# Fitting a minibinder to a Bacteroidota NADH-quinone oxidoreductase

This site on a Bacteroidota NADH-quinone oxidoreductase poses a mixed chemical problem: exposed hydrophobic side chains lie among charged loops and backbone groups that need hydrogen bonds. A binder has to cover the greasy parts without stranding the polar ones away from water.

Target sequence: MDNEALKASLLPLNANLTFEEGGEWVNVFVPYNELKPLLKTLQGEPDLYFNYLFCLTCVDWKTHLTMVYHLTSLKWQHNLVVKAVLNRENPQIETVCDIWKTAEFLEREVYELFGVEFLHHPDLRRLILTDDFKGWPLRKDFEDPVNMIKL

Starting minibinder, 87 residues: MSEREEAIRIARELLEELEELFKSRGGKPVEADLTVASFGSRSFAIIVQLPEEVLASDLLLSIAQAVKKRLEEESGHPVFVRISPLN

Folding the sequences together gives this model.
């Protein structure tokens, strides 16, 4: 499915979608509380069939966080980027590890680096950092010049 | 060599591999920032920051494969790689 057809297929799935311009792939914002039903449909609908979550990341804009989900269909060879804005002070979003098992560890990465709480995650704990580590090292206001070395 | 020095070596080698990957695709050089971070454990994070247009492109798949290959070659070292946007 090309980008134009993909956008047309997405529009009826949620009334609150906002498409970004300028990317090679379709990029779409959805409200964070509407994300999981959309993602279930994206995985489940035969003509969409986004069966592979290959990147899950978070961006700290200082005023808010943005969750970024990179999806592909291994069958249809089409890609989609789904984004959701979170409150920076108490960032919460539903886990999607019941849709894509690979999300289990990807969500633990985002949790330990940004402090996003993934609701109903089966084992939400730090992946690399120790449990006694203080703070969220990829947030824009985090500073640790001893422990962070820019190349 | 300390764990910190090993993590820096791995990060520099990864950066070289990414630069070669960017060069082989042609066109404008891709700006990438790498940070090595220690977070109070024996593990180190290599944070790869890329332009948003790269994160929305086919190039991201190639980058993810290169990262995976590097981590497999360094499987005995407690290093973890995170891809993030440039801000």
């Amino acid at each position: 499915m090309d980008n134009e057809a993909l956008k047309a297929s997405l529009l009826p799935l949620n009334a609150n979608l906002t498409f970004e311009e300028g990317g090679e792939w379709v990029n779409v914002f959805v409200p964070y509380n509407e994300l999981k039903p959309l993602l279930k449909t994206l995985q489940g609908e035969p003509d969409l069939y986004f069966n592979y979550l290959f990147c899950l990341t978070c961006v700290d804009w200082k005023t808010h966080l943005t969750m970024v989900y990179h999806l592909t269909s291994l069958k249809w060879q089409h890609n989609l980027v789904v984004k959701a804005v979170l409150n920076r002070e108490n960032p919460q979003i539903e886990t999607v590890c019941d849709i894509w098992k690979t999300a289990e560890f990807l969500e633990r990465e985002v949790y330990e680096l940004f402090g996003v709480e993934f609701l109903h995650h089966p084992d939400l704990r730090r992946l690399i950092l120790t449990d006694d580590f203080k703070g969220w090292p990829l947030r824009k206001d985090f500073e640790d010049p001893v422990n962070m070395i820019k190349l | 060599m300390s764990e910190r020095e090993e993590a820096i070596r791995i990060a520099r080698e990864l950066l070289e591999e990414l630069e070669e990957l960017f060069k082989s695709r042609g066109g404008k050089p891709v700006e990438a920032d790498l940070t090595v971070a220690s977070f109070g454990s024996r593990s180190f994070a290599i944070i790869v920051q890329l332009p948003e247009e790269v994160l929305a492109s086919d190039l991201l798949l190639s980058i993810a494969q290169a990262v995976k290959k590097r981590l497999e070659e360094e499987s005995g070292h407690p290093v973890f790689v995170r891809i993030s946007p440039l801000n």

All structures and binding changes here were computed, and none was measured.

## Round 1

The first substitutions were p.Ser38Leu in strand 1 and p.Asp58Ser, p.Ser62Ala and p.Lys68Arg in helix 3. Binder Ser38 paired its backbone with target Asn147, while Asp58 hydrogen-bonded to target Trp25 and Glu24, close to the latter's negative charge. Ser62 and Lys68 had no steady partners.

For this set, the model expected binding to rise, and it became the running best. In a shifted pose, Ser58 hydrogen-bonded to target Asn27 and His70, Ala62 rested against Trp25, and Arg68 formed a salt bridge with Glu109. Leu38 kept the backbone pairing. Less repulsion and a new charge pair plausibly helped, though no substitution was isolated.

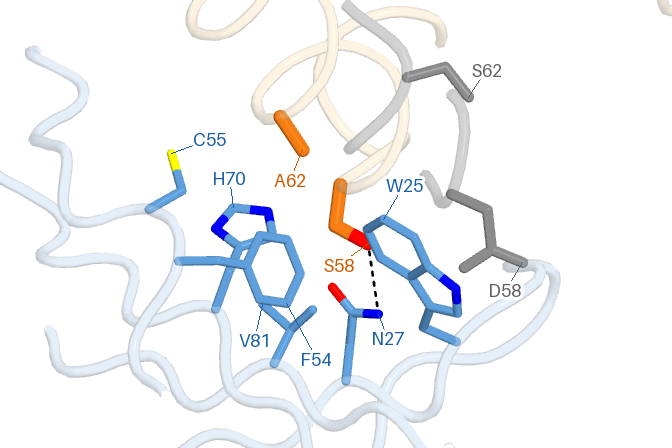
Binder p.Asp58Ser and p.Ser62Ala near target Trp25, Asn27 and His70, with the old binder laid onto the new pose, old side chains gray, new ones orange and target residues blue. These views use one predicted model apiece and draw its polar contacts as dashes; a bond that most other predictions lack is treated as absent in the text.

## Round 2

Helix 3 received p.Ser58Asp, p.Ala62Thr and p.Leu71Phe. Ser58 had contacted target Asn27, His70 and Val81, Ala62 had touched Trp25, and Leu71 had no regular contact.

The variant's predicted grip loosened, and it was dropped. No reliable pose emerged, so contacts could not explain why. Returning an acid near target Glu24 or crowding Trp25 may have contributed.

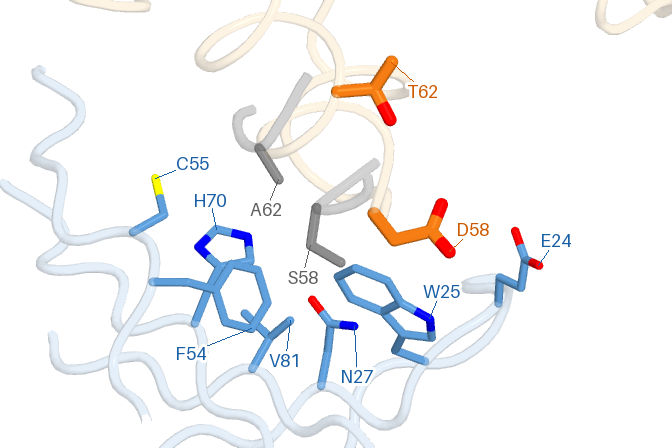
Binder p.Ser58Asp and p.Ala62Thr with target Glu24, Trp25, Asn27 and His70.

## Round 3

At the binder's C-terminus, p.Asn87Asp replaced a loop residue that only grazed target Lys140.

Tighter binding was computed, and the substitution was kept. Asp87 formed a salt bridge with that lysine. Aspartate is nearly the same shape as asparagine, so the added charge was the likely benefit.

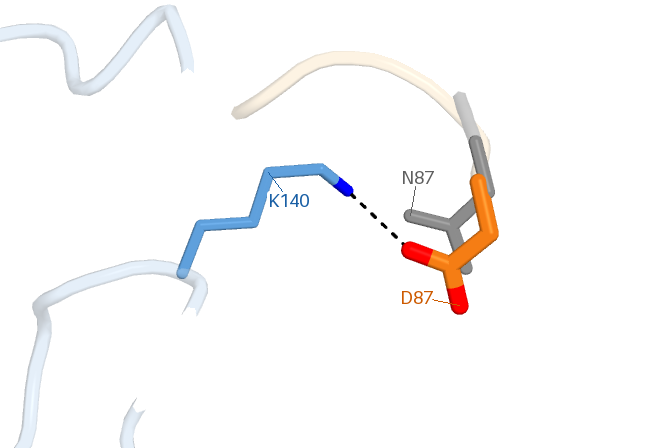
Binder p.Asn87Asp beside target Lys140.

## Round 4

This round combined p.Ala56Leu in helix 2, p.Arg82Val and p.Ser84Gly in strand 3, and p.Asp87Pro. Arg82 had lain against target Leu138 and Lys140 and bonded to the Arg139 backbone, while Asp87 paired with Lys140. Ala56 had skimmed target Glu20 and Lys83, and Ser84 had skimmed Asp60.

Predicted affinity was far lower than for the running best, which stayed. The pose moved, with Val82 against target Glu109 and Leu113, Leu56 against Lys83, and the terminal salt bridge gone. Losing polar anchors while putting flexible glycine into a strand could account for the drop.

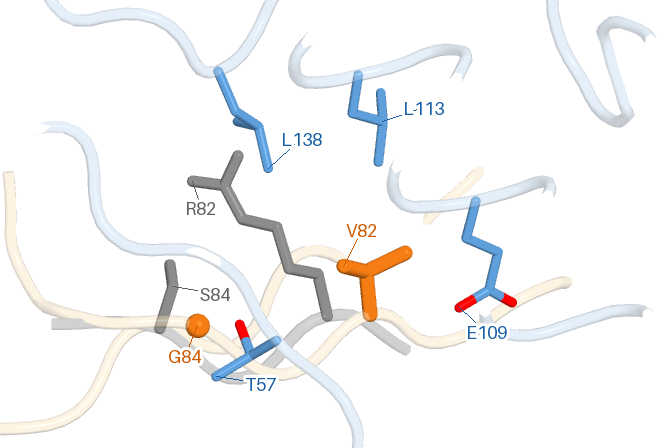
Binder p.Arg82Val and p.Ser84Gly with target Thr57, Glu109, Leu113 and Leu138, the old binder laid onto the new pose.

## Round 5

Next came p.Leu55Asn in helix 2, p.Leu59Met in helix 3 and p.Val81Lys in strand 3. The leucines had leaned on target Trp61 and Trp25, respectively, and Val81 had brushed Leu138.

The model expected binding to fall sharply, and the set was discarded. The binder could not be placed confidently. One guess is that polar residues at 55 and 81 disrupted hydrophobic packing, at the interface or within the binder.

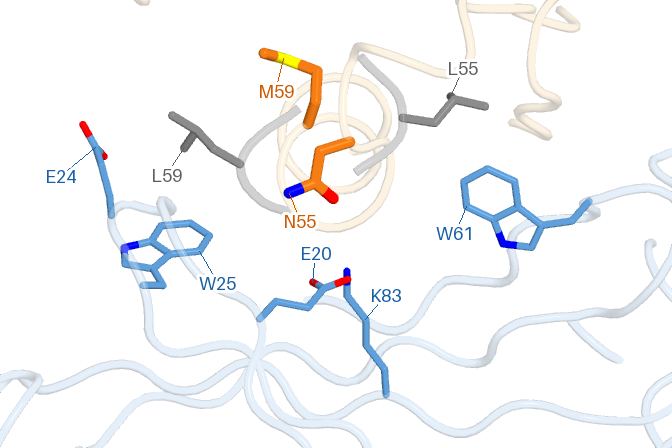
Binder p.Leu55Asn and p.Leu59Met near target Trp25 and Trp61, the variant laid onto the earlier pose.

## Round 6

In helix 3, p.Ala62Gln replaced a methyl group nestled against target Trp25 and His70.

The modelled grip loosened, so alanine stayed. Gln62 found no steady partner, the pose shifted, and binder Ser58 lost its hydrogen bonds to target Asn27 and His70. Glutamine was probably too large for this spot.

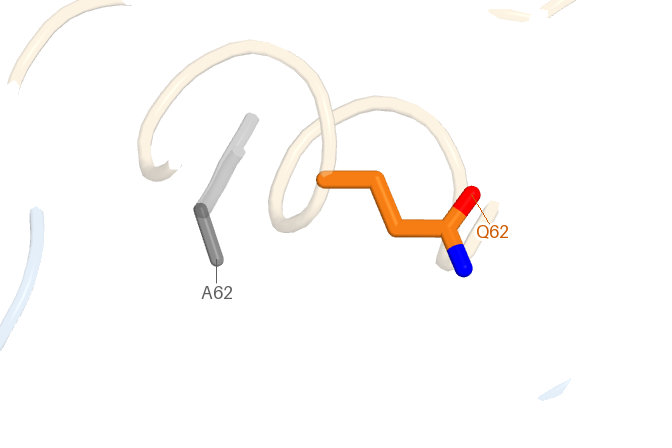
Binder p.Ala62Gln, the old binder laid onto the new pose, with no target residue near enough to draw.

## Round 7

The substitutions were p.Arg4Ala in helix 1 and p.Leu38Ala, p.Arg82Gln and p.Ser84Lys in the strands. Arg4 had covered target Ile149, Leu38 had paired with Asn147, Arg82 had engaged Leu138 through Lys140, and Ser84 had grazed Asp60.

Weaker binding was computed, and none was kept. Ala4 lost contact, although Ala38 and Gln82 still bonded to the target backbone. Lys84 just reached target Lys140. Lost packing and the approach of like charges were both plausible costs.

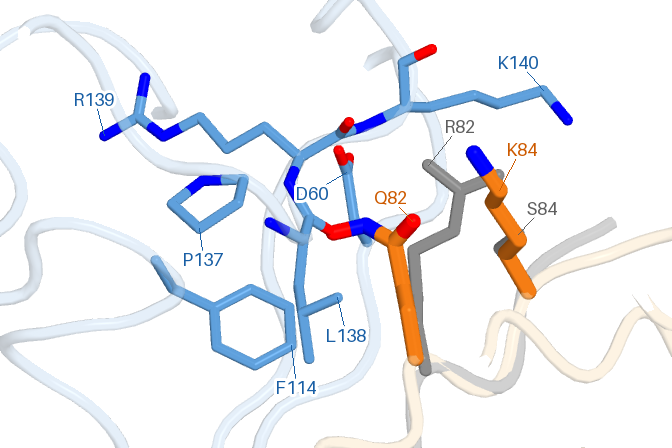
Binder p.Arg82Gln and p.Ser84Lys with target Asp60, Leu138, Arg139 and Lys140.

## Round 8

In strand 1, p.Phe39Leu changed a ring that sat among target Phe133, Pro137 and Phe142.

Predicted affinity was higher, making this the running best. Leu39 retained target Phe133 and Pro137 and traded Phe142 for Leu129. A branched aliphatic side chain may fit this hydrophobic patch better than a flat ring.

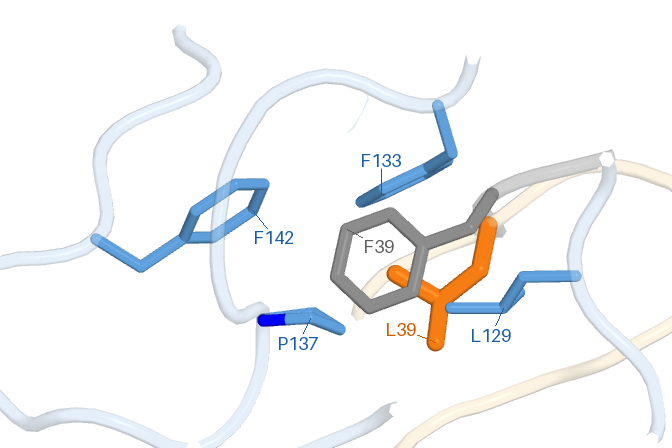
Binder p.Phe39Leu among target Leu129, Phe133, Pro137 and Phe142.

## Round 9

This round brought p.Ile8Lys in helix 1, p.Ser57Asp in a loop, p.Arg68Thr and p.Ser84Glu. Ile8 had touched target Leu151, Arg68 had paired with Glu109, and Ser84 had brushed Asp60 and Lys140. Ser57 had no steady contact.

The model expected a large fall in binding, so the running best stood. Glu84 gained a salt bridge to target Lys140, but Thr68 lost the one to Glu109. Lys8 still touched target Leu151, and Asp57 had no partner. The new charge pair apparently could not offset the other changes.

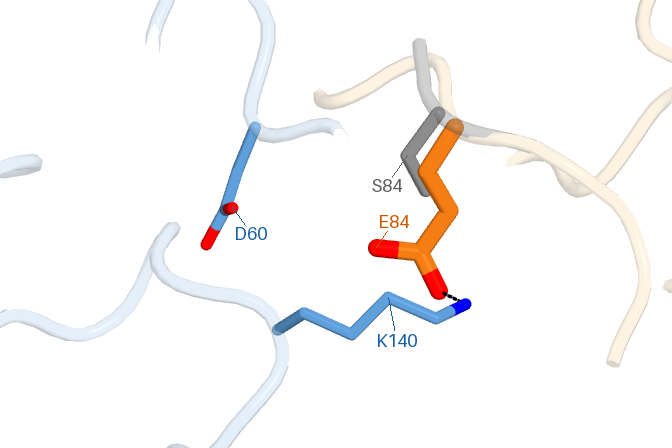
Binder p.Ser84Glu with target Asp60 and Lys140.

## Round 10

In helix 3, p.Leu61Phe replaced a side chain resting on target Val59 and Val68.

The predicted grip tightened, and phenylalanine was carried forward. Its ring met target Thr57, Val59 and His70, while binder Ala56 gained contacts with target Gly22 and Asn27. The broader side chain probably covered the target's strands better.

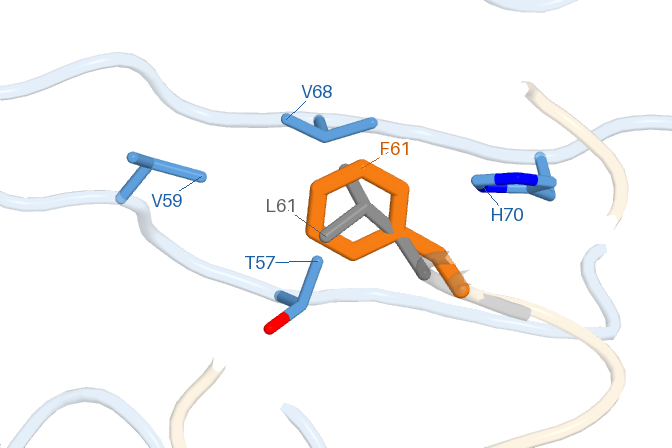
Binder p.Leu61Phe with target Thr57, Val59, Val68 and His70.

## Round 11

Helix 3 took p.Leu59Ile and p.Gln65His, and the following loop took p.Pro78Leu. Leu59 had contacted target Glu24 and Trp25, Gln65 had touched Cys55, and Pro78 had touched Ile128.

Much weaker binding was computed, and the set was dropped. Ile59 and Leu78 kept the same partners and His65 bonded to the target Phe54 backbone, while binder Ser41 and Ala56 lost hydrogen bonds. These modest changes did not readily explain so large a loss.

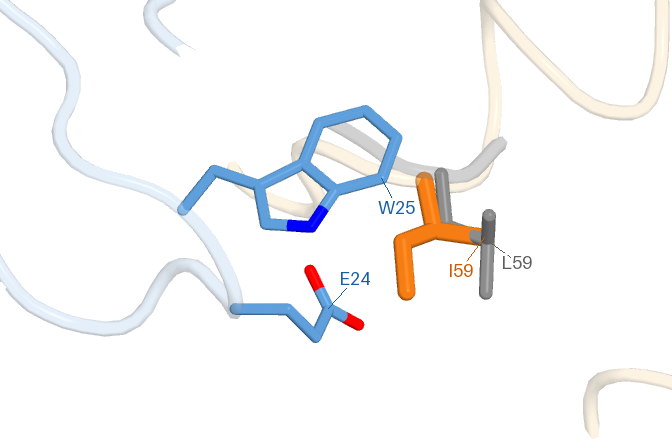
Binder p.Leu59Ile beside target Glu24 and Trp25.

## Round 12

Just before helix 3, p.Ser57Asn replaced a serine that by now hydrogen-bonded to target Glu24.

Predicted affinity was lower than for the running best, so serine stayed. Asn57 made no lasting contact, and neighbouring Ala56 let go of target Gly22 and Asn27. The short hydroxyl likely suited this loop's geometry better than an amide.

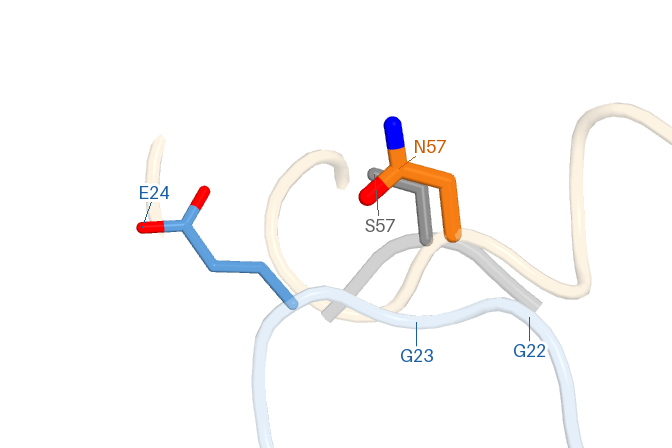
Binder p.Ser57Asn near target Gly22, Gly23 and Glu24.

## Round 13

Strand 1 substitutions p.Leu34Tyr and p.Leu38Lys came with p.Leu59Val and p.Arg82Thr. The strand leucines had paired with the backbone of target Leu151 and Asn147. Leu59 had contacted target Glu24 and Trp25, and Arg82 had engaged Leu138 through Lys140.

The model expected binding to fall, and the running best was unchanged. The strand pairing and the contacts at 59 survived, but Thr82 kept only target Leu138. Its lost hydrogen bonds to the target backbone were one possible cause.

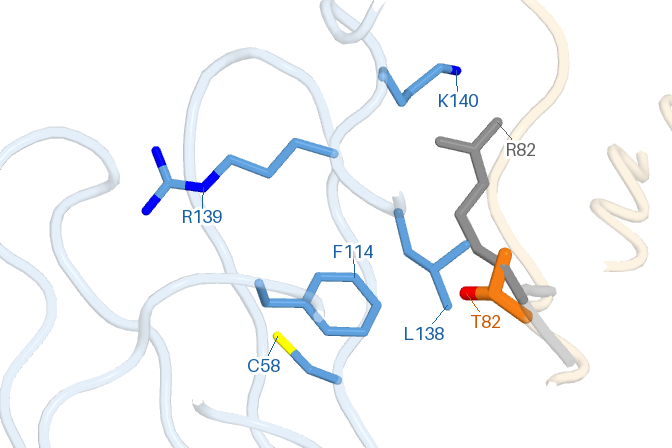
Binder p.Arg82Thr with target Leu138, Arg139 and Lys140.

## Round 14

In helix 3, p.Ala64Gly changed a residue with no steady target contact.

The computed grip loosened, and alanine was retained. Glycine had no partner either, so contacts offered no explanation. Its lower helix propensity may have unsettled this interface helix.

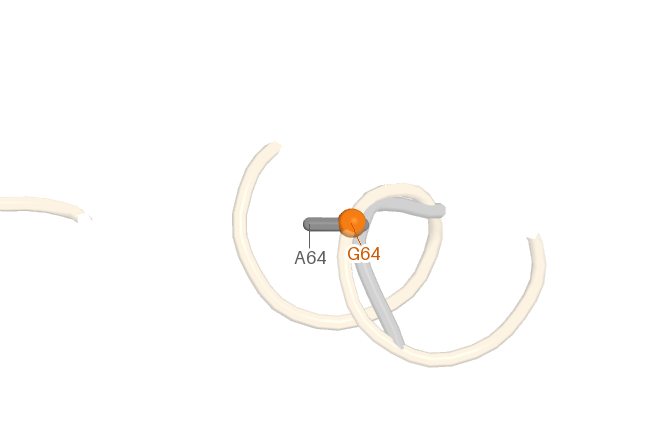
Binder p.Ala64Gly, with no target residue near enough to draw.

## Round 15

This round joined p.Ala37Leu in strand 1, p.Gln49Asp in strand 2 and p.Ala56Lys in helix 2. Ala37 had lightly touched target Asn147 and Met148, Gln49 had grazed Lys140, and Ala56 had contacted Gly22 and Asn27.

Tighter binding was computed, and all three were kept. Leu37 lay against target Pro137, Phe142, Asn147 and Met148, and Asp49 formed a salt bridge with Lys140. Lys56 kept only target Gly22. Fuller packing and the charge pair were the likely gains, though their shares could not be separated.

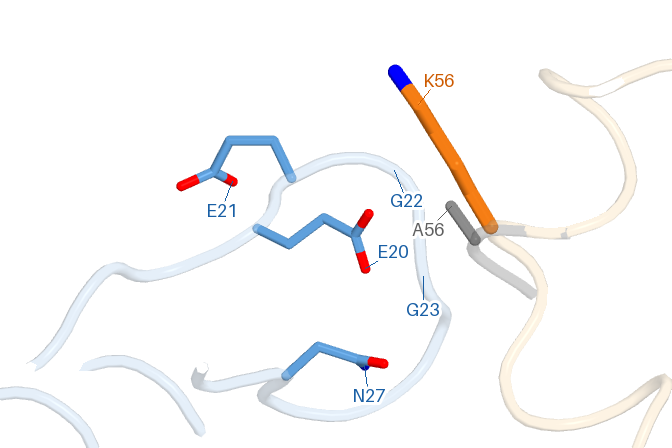
Binder p.Ala56Lys near target Glu20, Glu21, Gly22 and Asn27.

## Round 16

Here p.Leu59Val was tried alone, at the helix 3 position touching target Glu24 and Trp25.

Predicted affinity was similar to that of the running best, which kept its leucine. Valine preserved the packing and the backbone hydrogen bond to target Glu24, suggesting that the loss in round 13 involved the other substitutions.

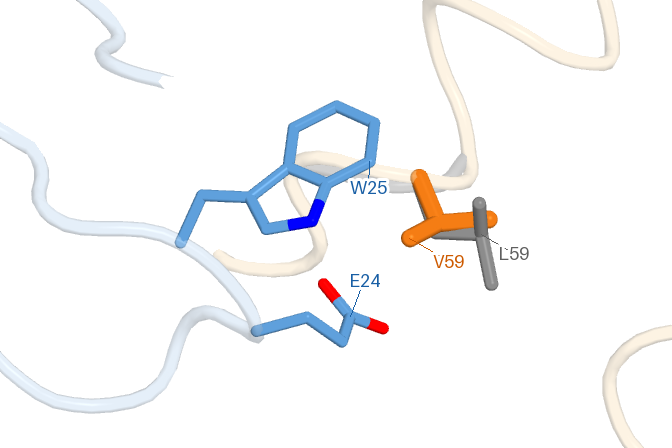
Binder p.Leu59Val beside target Glu24 and Trp25.

## What this target wants from a binder

The overall best design came from round 15, with a confidently modelled interface and far better predicted binding than the start. It carried p.Ala37Leu, p.Ser38Leu, p.Phe39Leu, p.Gln49Asp, p.Ala56Lys, p.Asp58Ser, p.Leu61Phe, p.Ser62Ala, p.Lys68Arg and p.Asn87Asp.

Final sequence: MSEREEAIRIARELLEELEELFKSRGGKPVEADLTVLLLGSRSFAIIVDLPEEVLKSSLLFAIAQAVRKRLEEESGHPVFVRISPLD

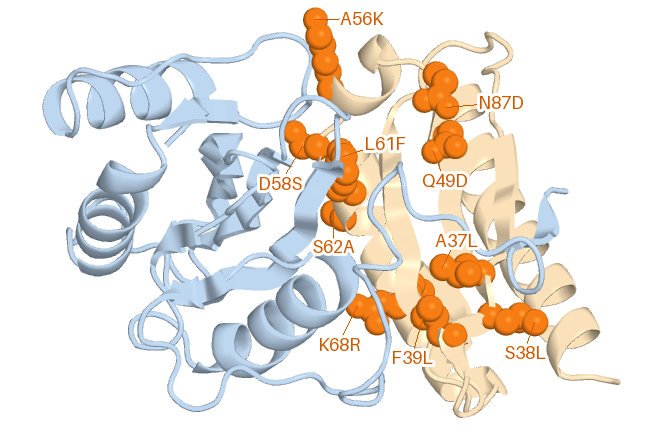
The final complex, with the target pale blue, the binder pale orange and side chains that differ from the start as orange spheres.

The predictions favor a binder strand, positions 34 to 38, paired with the target's C-terminal backbone, plus leucines at 37 and 39 for the hydrophobic patch around target Pro137. Near target Glu24, Trp25 and His70, they favor serines at binder 57 and 58, leucine or valine at 59, phenylalanine at 61 and a small alanine at 62. The preferred charges are acids at binder 49 and 87 facing target Lys140, and arginine at 68 facing Glu109. Binder Arg82 also seems worth keeping for its reach to the target backbone. Support for positions 37, 49, 58, 68 and 82 comes only from combined substitutions.

The predictions argue against a long side chain at 62, asparagine at 57 and glycine at 64. More tentatively, they disfavor an acid at 58 and polar replacements for the hydrophobic residues at 8, 55 and 81.